Interviewer: What is the target?

Designer: It is bS6, a protein of the small ribosomal subunit, from a Deltaproteobacteria bacterium. The binder is a nanobody.

Interviewer: And the site? Here are the sequences, each numbered sequentially along its chain.

Target: MRDYESMVLISPDLNPEEAKGVIEDLKRMITSAGGEVVRVEEWGLRDLAYPIKKKTKAYYFLLYFRAKAGFTAEYERNLELREDVLRYLTLRLEDGIPPAKGEEKACSTSTG

Starting nanobody: QVQLVEYGGGSVQAGGYLRLSCVASGSTSGIYIMGWYRQAPGKERELVASITSSGSAKYADSVKGRFTISRDNAKNTVYLQMNSLKPEDTAVYYCAADDFSASGPEYWGQGTQVTVSS

A model of the two together, with the target as the first chain:
Amino acid sequence: MRDYESMVLISPDLNPEEAKGVIEDLKRMITSAGGEVVRVEEWGLRDLAYPIKKKTKAYYFLLYFRAKAGFTAEYERNLELREDVLRYLTLRLEDGIPPAKGEEKACSTSTG
Amino acid sequence: QVQLVEYGGGSVQAGGYLRLSCVASGSTSGIYIMGWYRQAPGKERELVASITSSGSAKYADSVKGRFTISRDNAKNTVYLQMNSLKPEDTAVYYCAADDFSASGPEYWGQGTQVTVSS
């Protein structure tokens, strides 16, 4: 099992419930493959500095999960096929998944 | 709009160290990746180090083990600790920020000169 983060930008054409539904589909894909979803951070609907597919806003979701090596290729293939996903990035976390922030954005420090 | 201001550049002898900082201001809550790029005279601007909001860092091969990037999200500040400096590290260092809407950074600082003499 390896730790991952995945930033997923979802079309503003969806309402908030529909956007969360896309994320629930991704969570099911992860758990069905024997993985574990540790946390999802919802950053909300935000203006984009640069338009993506003519959209000027996107829902930002940052997923933290554990999965077997090789799973992320299937995961990203699925994301690529979805019309409601504007952009994504999946990174392996070598230093583990950071703890949840309970109240405010707290300072964090990492070493490479 | 996001503004980036670099601090900490200067001149040092080979083997020395410097610590750069970059403070972001403006609409900073959507910034996912911050980082440092450098450009030496006659060369292309290159990534030195980057760090996500979660603390996941990436380094150019030429600086691995010598440079450390860190980030204070509460202060919207990114740092670059540069140890064991070499004359080849001489460049203008630019802070950059990225809300993940394009394939590269959308916001840049004015740059700070780092000069390493032998």
């Amino acid at each position: 099992m390896r730790d991952y983060e995945s930033m997923v930008l979802i079309s503003p054409d969806l309402n908030p419930e529909e956007a969360k539904g896309v994320i629930e589909d991704l969570k099911r894909m992860i758990t069905s493959a024997g993985g574990e979803v540790v946390r999802v951070e919802e950053w909300g609907l935000r203006d984009l500095a640069y338009p993506i597919k003519k959209k000027t806003k996107a829902y930002y979701f940052l997923l933290y999960f554990r999965a077997k090596a090789g799973f992320t290729a299937e995961y990203e293939r699925n994301l690529e096929l979805r019309e409601d996903v504007l952009r994504y990035l999946t990174l392996r976390l070598e230093d583990g998944i950071p703890p949840a922030k309970g109240e405010e954005k707290a300072c964090s420090t990492s070493t490479g | 709009q996001v503004q980036l201001v670099e601090y900490g550049g200067g001149s040092v002898q080979a083997g020395g160290y410097l610590r750069l900082s970059c403070v972001a201001s403006g609409s900073t809550s959507g910034i996912y990746i911050m980082g440092w790029y450098r450009q030496a005279p006659g060369k292309e601007r290159e990534l030195v180090a980057s760090i996500t909001s979660s603390g996941s860092a990436k380094y150019a091969d030429s600086v691995k083990g010598r440079f450390t990037i860190s980030r204070d999200n509460a202060k919207n500040t990114v740092y670059l600790q540069m140890n064991s400096l070499k004359p080849e590290d001489t460049a203008v260092y630019y802070c950059a920020a990225d809300d993940f809407s394009a394939s590269g950074p959308e916001y840049w600082g004015q740059g700070t000169q780092v000069t390493v003499s032998s």

Designer: The site spans several target strands, where hydrophobic Met7, Leu9, Trp43 and Leu89 accompany charged Glu5, Arg46 and Arg87, and includes a loop containing Leu48 to Ile52. All structures and outcomes here are model predictions, untested by experiment.

Interviewer: The first trial changes the binder's serine 54 to glutamine, in CDR2. Is the prediction stronger binding, weaker binding or no change?

Designer: Much weaker. Ser54 hydrogen bonds to the target's Glu5 and rests against its Tyr64, whereas the glutamine variant cannot be placed reliably. Glutamine can also hydrogen bond, so its extra length may be the difficulty. The starting design remains our baseline.

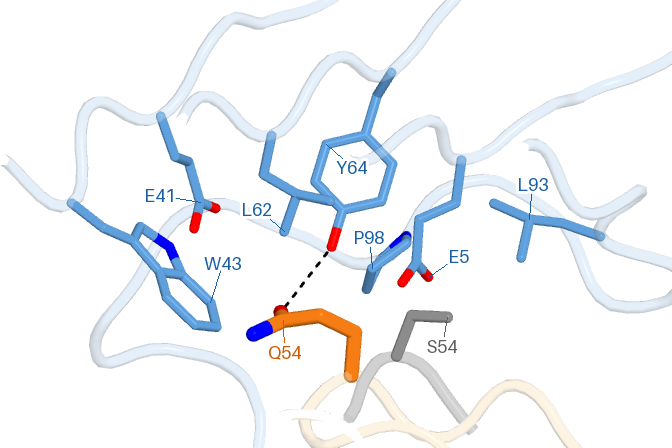
Serine 54 to glutamine, with the old side chain gray, the new one orange, and target residues including Glu5 and Tyr64 blue. Only one of the repeated predictions is pictured each time, with dashes for its possible hydrogen bonds; the text follows the consensus of the predictions, so the two can differ.

Interviewer: How do serine 56 to valine, in CDR2, and alanine 102 to lysine, in CDR3, affect recognition?

Designer: Predicted recognition improves, and both enter the baseline. Ser56 only grazes the target, while valine settles against its Leu91, a suitable hydrophobic partner. Lys102 keeps alanine's contact with the target's Tyr50 and backbone hydrogen bond to its Arg87. The binder's Ser103 also gains a hydrogen bond to Arg87. Neither replacement can take the credit alone.

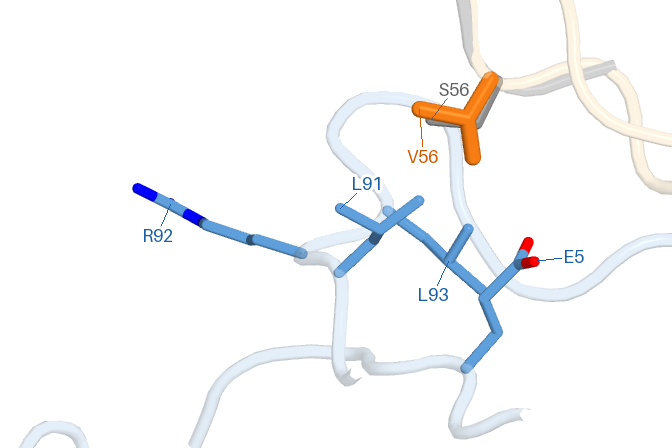
Serine 56 to valine, with target Glu5, Leu91, Arg92 and Leu93.

Interviewer: Will tyrosine 32 to phenylalanine, in CDR1, together with serine 54 to phenylalanine, bind worse?

Designer: Yes, far worse by prediction, with no dependable arrangement of the complex. In the baseline, Tyr32 lies against the target's Met7 and Trp43, and both it and Ser54 hydrogen bond to Glu5. The pair removes both hydroxyls and adds bulk at 54, and either could matter.

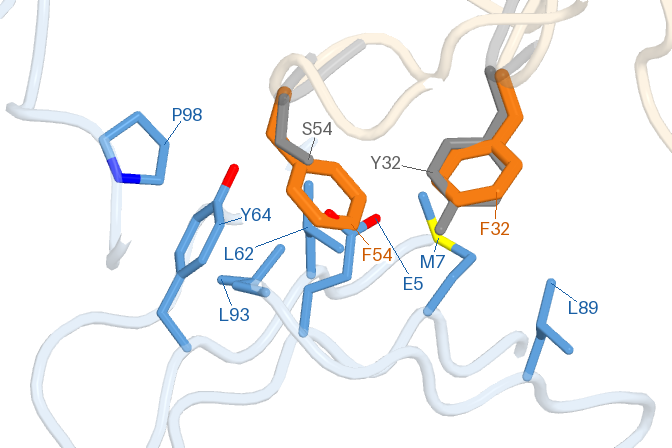
Tyrosine 32 and serine 54 to phenylalanine, overlaid on the earlier pose, with target Glu5, Met7 and Tyr64.

Interviewer: What is the net effect of serine 54 to tyrosine alone?

Designer: A large predicted loss. The ring reaches the target's Glu41, Leu62, Tyr64 and Pro98, but serine's hydrogen bond to Glu5 disappears, as does the one from the binder's Ser103 to Arg87. Touching more surface apparently cannot compensate, which suggests position 54 needs to stay small.

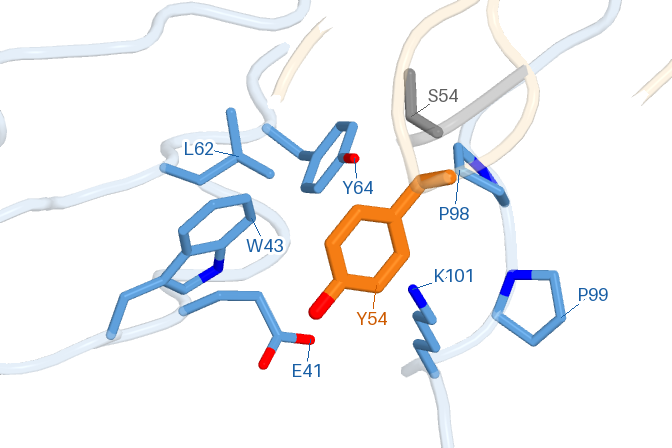
Serine 54 to tyrosine, with target Glu41, Leu62, Tyr64 and Pro98.

Interviewer: Is tyrosine 32 to serine expected to enhance or reduce affinity?

Designer: It is expected to reduce it sharply, and the binder's placement becomes uncertain. Serine retains a hydroxyl, but probably can neither reach the target's Glu5 nor cover Met7 and Trp43 as the tyrosine does.

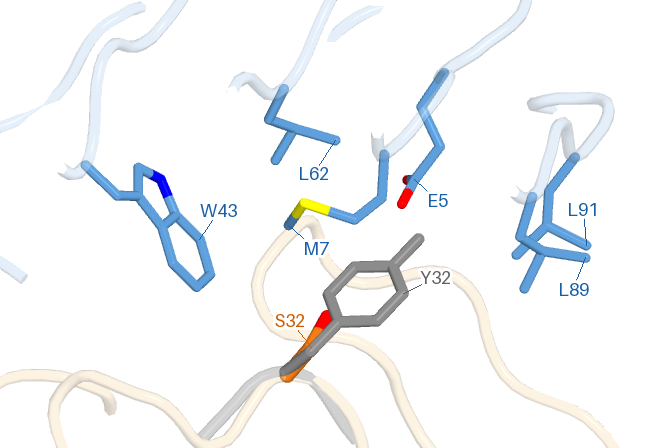
Tyrosine 32 to serine, overlaid on the earlier pose, with target Glu5, Met7 and Trp43.

Interviewer: In CDR3, take serine 101 to glycine with lysine 102 to proline. Stronger, weaker or unchanged?

Designer: Much weaker in the model. Ser101 nestles against the target's Leu48 and Tyr50 and hydrogen bonds to the Tyr50 backbone. Glycine gives that up and makes a backbone hydrogen bond to Arg87. Pro102 still touches Tyr50, but the bonds from positions 102 and 103 to Arg87 are gone. Both replacements alter backbone flexibility, so either might disturb the loop.

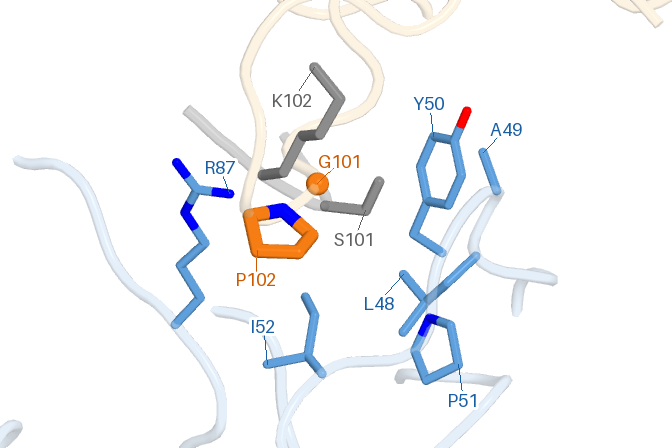
Serine 101 to glycine and lysine 102 to proline, with target Leu48, Tyr50 and Arg87.

Interviewer: Help me understand what threonine 52 to isoleucine, in CDR2, and serine 101 to aspartate do to recognition.

Designer: Predicted recognition suffers badly, and no trustworthy binding position emerges. Thr52 only brushes the target's Glu5 and Leu91 in the baseline. Aspartate would put a charge beside Leu48 and Tyr50, where serine's neutral hydroxyl meets the backbone. That could be costly, though isoleucine may contribute too.

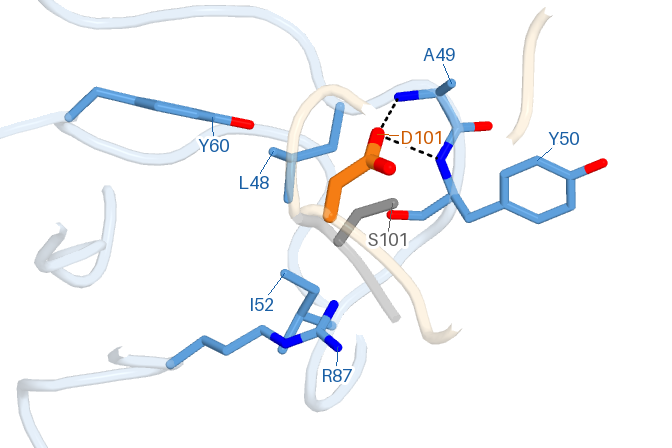
Serine 101 to aspartate, with target Leu48, Ala49, Tyr50 and Ile52.

Interviewer: Is glycine 30 to methionine, in CDR1, going to bind worse?

Designer: No, it is predicted to bind better, and it joins the baseline. Glycine hardly meets the target. Methionine lies against its Trp43 and makes a backbone hydrogen bond to its Arg46. A flexible, sulfur-containing chain suits an aromatic surface, and the new contacts seem to outweigh the loss of the binder's Ser29 bond to Arg46 and Ser103 bond to Arg87.

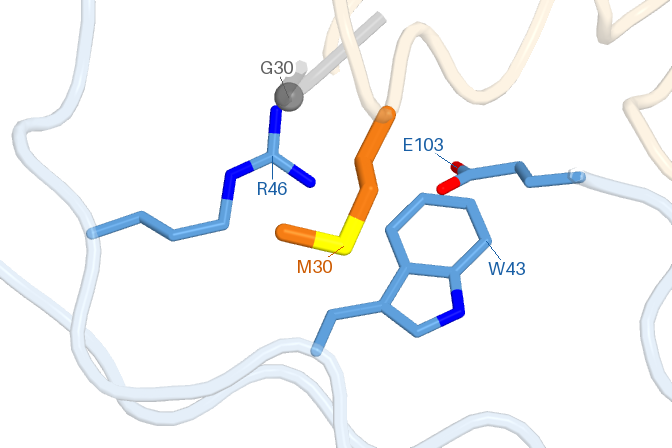
Glycine 30 to methionine, with target Trp43 and Arg46.

Interviewer: What is the net result of serine 54 to glycine plus serine 101 to asparagine?

Designer: A heavy loss in predicted binding. Gly54 drops the hydrogen bond to the target's Glu5 and only skims Tyr64 and Pro98. Asn101 touches the target's Leu48 and Ala49 but loses serine's hold on Tyr50. With two anchors released together, this trial cannot separate their costs.

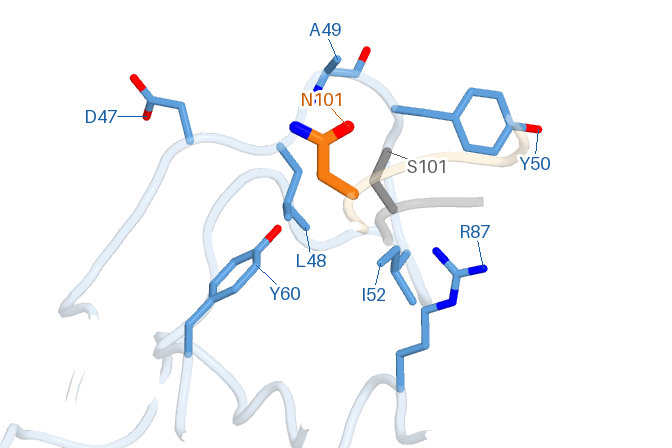
Serine 101 to asparagine, with target Leu48, Ala49 and Tyr50.

Interviewer: Should serine 53 to tyrosine, in CDR2, with serine 54 to glycine enhance or reduce affinity?

Designer: The expectation is enhancement, and both carry forward. Ser53 touches the target's Trp43, while tyrosine's broad ring covers Leu62 as well. Gly54 now hydrogen bonds to Glu5 through its backbone. The binder's Tyr32 and Val56 also close against Glu5, and its Thr28 bonds to Arg46. The gain belongs to the pair, but it shows that serine's hydroxyl at 54 is dispensable in this setting.

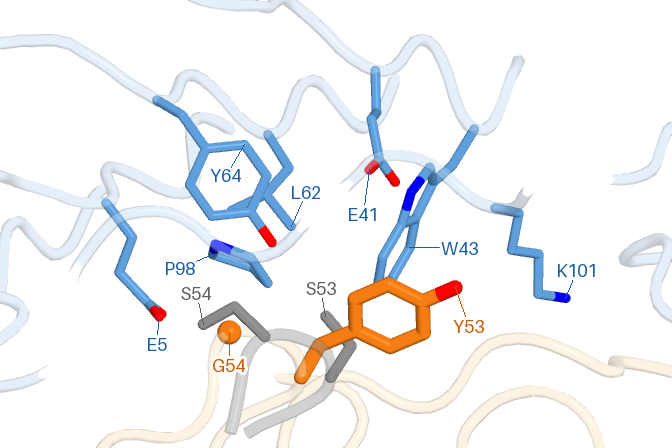
Serine 53 to tyrosine and serine 54 to glycine, with target Glu5, Trp43 and Leu62.

Interviewer: Where would you sort tyrosine 32 to arginine: stronger, weaker or the same?

Designer: Far weaker, as modelled, without a credible placement on the target. Arginine could in principle pair with the target's Glu5, but it replaces the ring against Met7 and Trp43 with a flexible, charged chain. Complementary charge appears insufficient here.

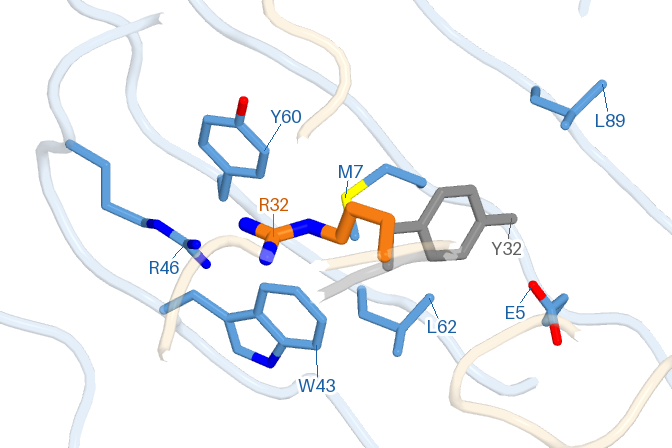
Tyrosine 32 to arginine, overlaid on the earlier pose, with target Glu5, Met7 and Trp43.

Interviewer: How does recognition respond to tyrosine 32 to methionine with lysine 102 to glutamate?

Designer: It falls steeply in the prediction. Met32 keeps the target's Met7 but loses Glu5 and Trp43. The binder shifts, and its Val56 leaves Glu5 and Leu93. Glu102 preserves lysine's contacts with Tyr50 and Arg87, so I suspect position 32, although the charge reversal may also count.

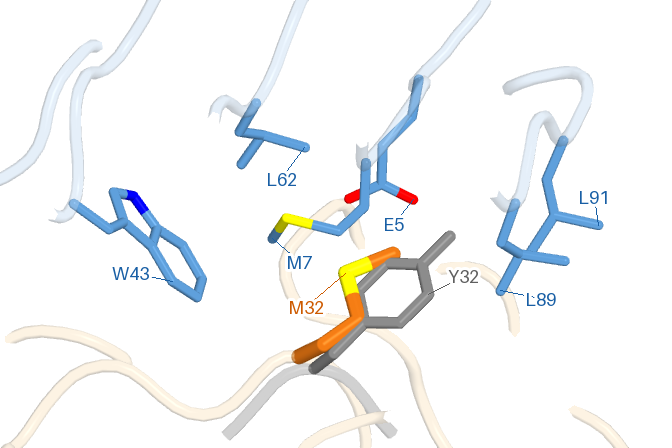
Tyrosine 32 to methionine, with target Glu5, Met7 and Trp43.

Interviewer: Does serine 101 to lysine, by itself, bind worse?

Designer: Yes, the prediction is much worse. Lysine touches the target's Leu48 and Ala49 and forms a backbone-to-backbone hydrogen bond with Ala49, but abandons Tyr50. The binder's Glu106 and Tyr107 lose Ala49, and its Thr28 loses Arg46. Gly101 and Asn101 also let go of Tyr50, suggesting that serine's small size and hydroxyl together fit this loop.

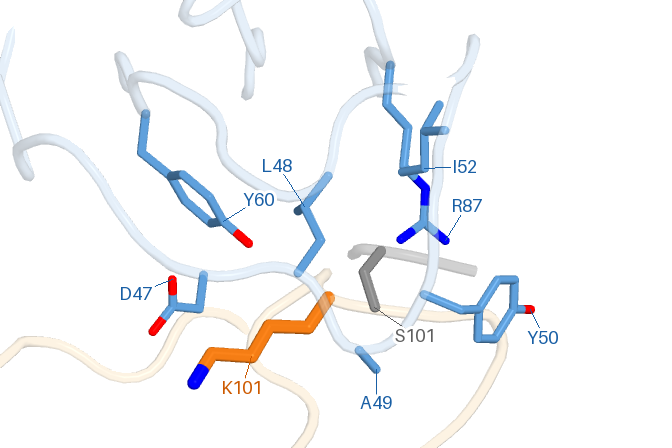
Serine 101 to lysine, with target Leu48, Ala49 and Tyr50.

Interviewer: On balance, what does phenylalanine 100 to methionine do in CDR3?

Designer: It brings a large computed loss and leaves the complex poorly defined. Phe100 sits among the target's Met7, Leu9, Arg87, Tyr88 and Leu89, with a backbone hydrogen bond to Arg87. Methionine is hydrophobic too, so this patch probably needs the ring's breadth and rigidity.

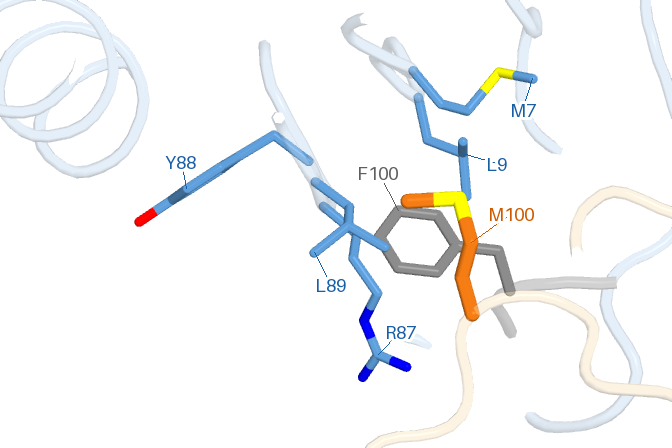
Phenylalanine 100 to methionine, with target Met7, Leu9, Arg87, Tyr88 and Leu89.

Interviewer: Is serine 29 to tyrosine, in CDR1, expected to raise or lower affinity?

Designer: Neither, as predicted binding is about the same, so the baseline keeps serine. Ser29 has no consistent target contact by now. Tyrosine leans against the target's Arg46, but the binder's Thr28 loses its hydrogen bond there, plausibly an even trade.

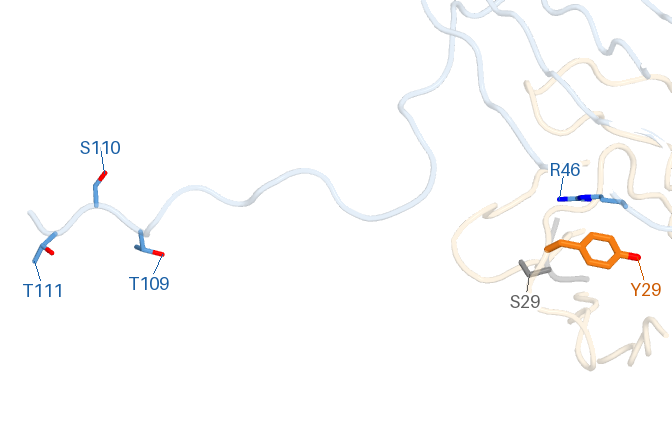
Serine 29 to tyrosine, with target Arg46.

Interviewer: And threonine 28 to phenylalanine, in CDR1, with aspartate 99 to glutamate, in CDR3? Stronger, weaker or unchanged?

Designer: Predicted to be much weaker, with the binding position unresolved. In the baseline, Thr28 hydrogen bonds to the target's Arg46, while Asp99 forms a salt bridge with it, touches Tyr60 and makes a backbone hydrogen bond to that tyrosine. Phenylalanine removes a hydroxyl, and glutamate moves the charge farther out. Either could upset this arrangement.

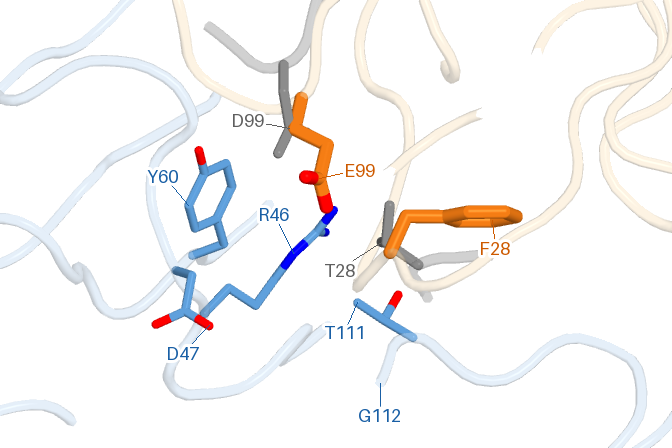
Threonine 28 to phenylalanine and aspartate 99 to glutamate, overlaid on the earlier pose, with target Arg46 and Tyr60.

Interviewer: Which design is best overall?

Designer: The one carrying Met30, Tyr53, Gly54, Val56 and Lys102. It is predicted to bind far better than the start, with a confidently modelled interface.

Final nanobody: QVQLVEYGGGSVQAGGYLRLSCVASGSTSMIYIMGWYRQAPGKERELVASITYGGVAKYADSVKGRFTISRDNAKNTVYLQMNSLKPEDTAVYYCAADDFSKSGPEYWGQGTQVTVSS

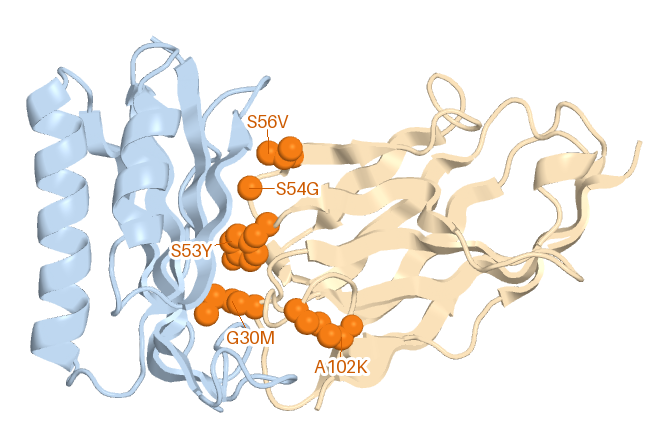
The final complex, with the target pale blue, the binder pale orange, and side chains that differ from the start as orange spheres.

Interviewer: So what does this target want from a binder?

Designer: The predictions favor keeping three binder residues: Tyr32, offering a ring to the target's Met7 and Trp43 and a hydroxyl to Glu5; Phe100, covering the hydrophobic patch around Leu9 and Leu89; and small, polar Ser101, bonding to the Tyr50 backbone. Thr28 and Asp99 supply polar partners for the target's Arg46, though they are only changed together.

Around that core, the predictions favor hydrophobic cover where contact is sparse, most clearly the binder's Met30 against the target's Trp43. Tyr53 against Trp43 and Leu62, and Val56 against Leu91, fit the same idea, but each arrives with a second replacement. Binder position 54 does best small and bonded to the target's Glu5, through either side chain or backbone. Avoid bulk at 54, losing the rings at 32 or 100, and longer or charged side chains at 101.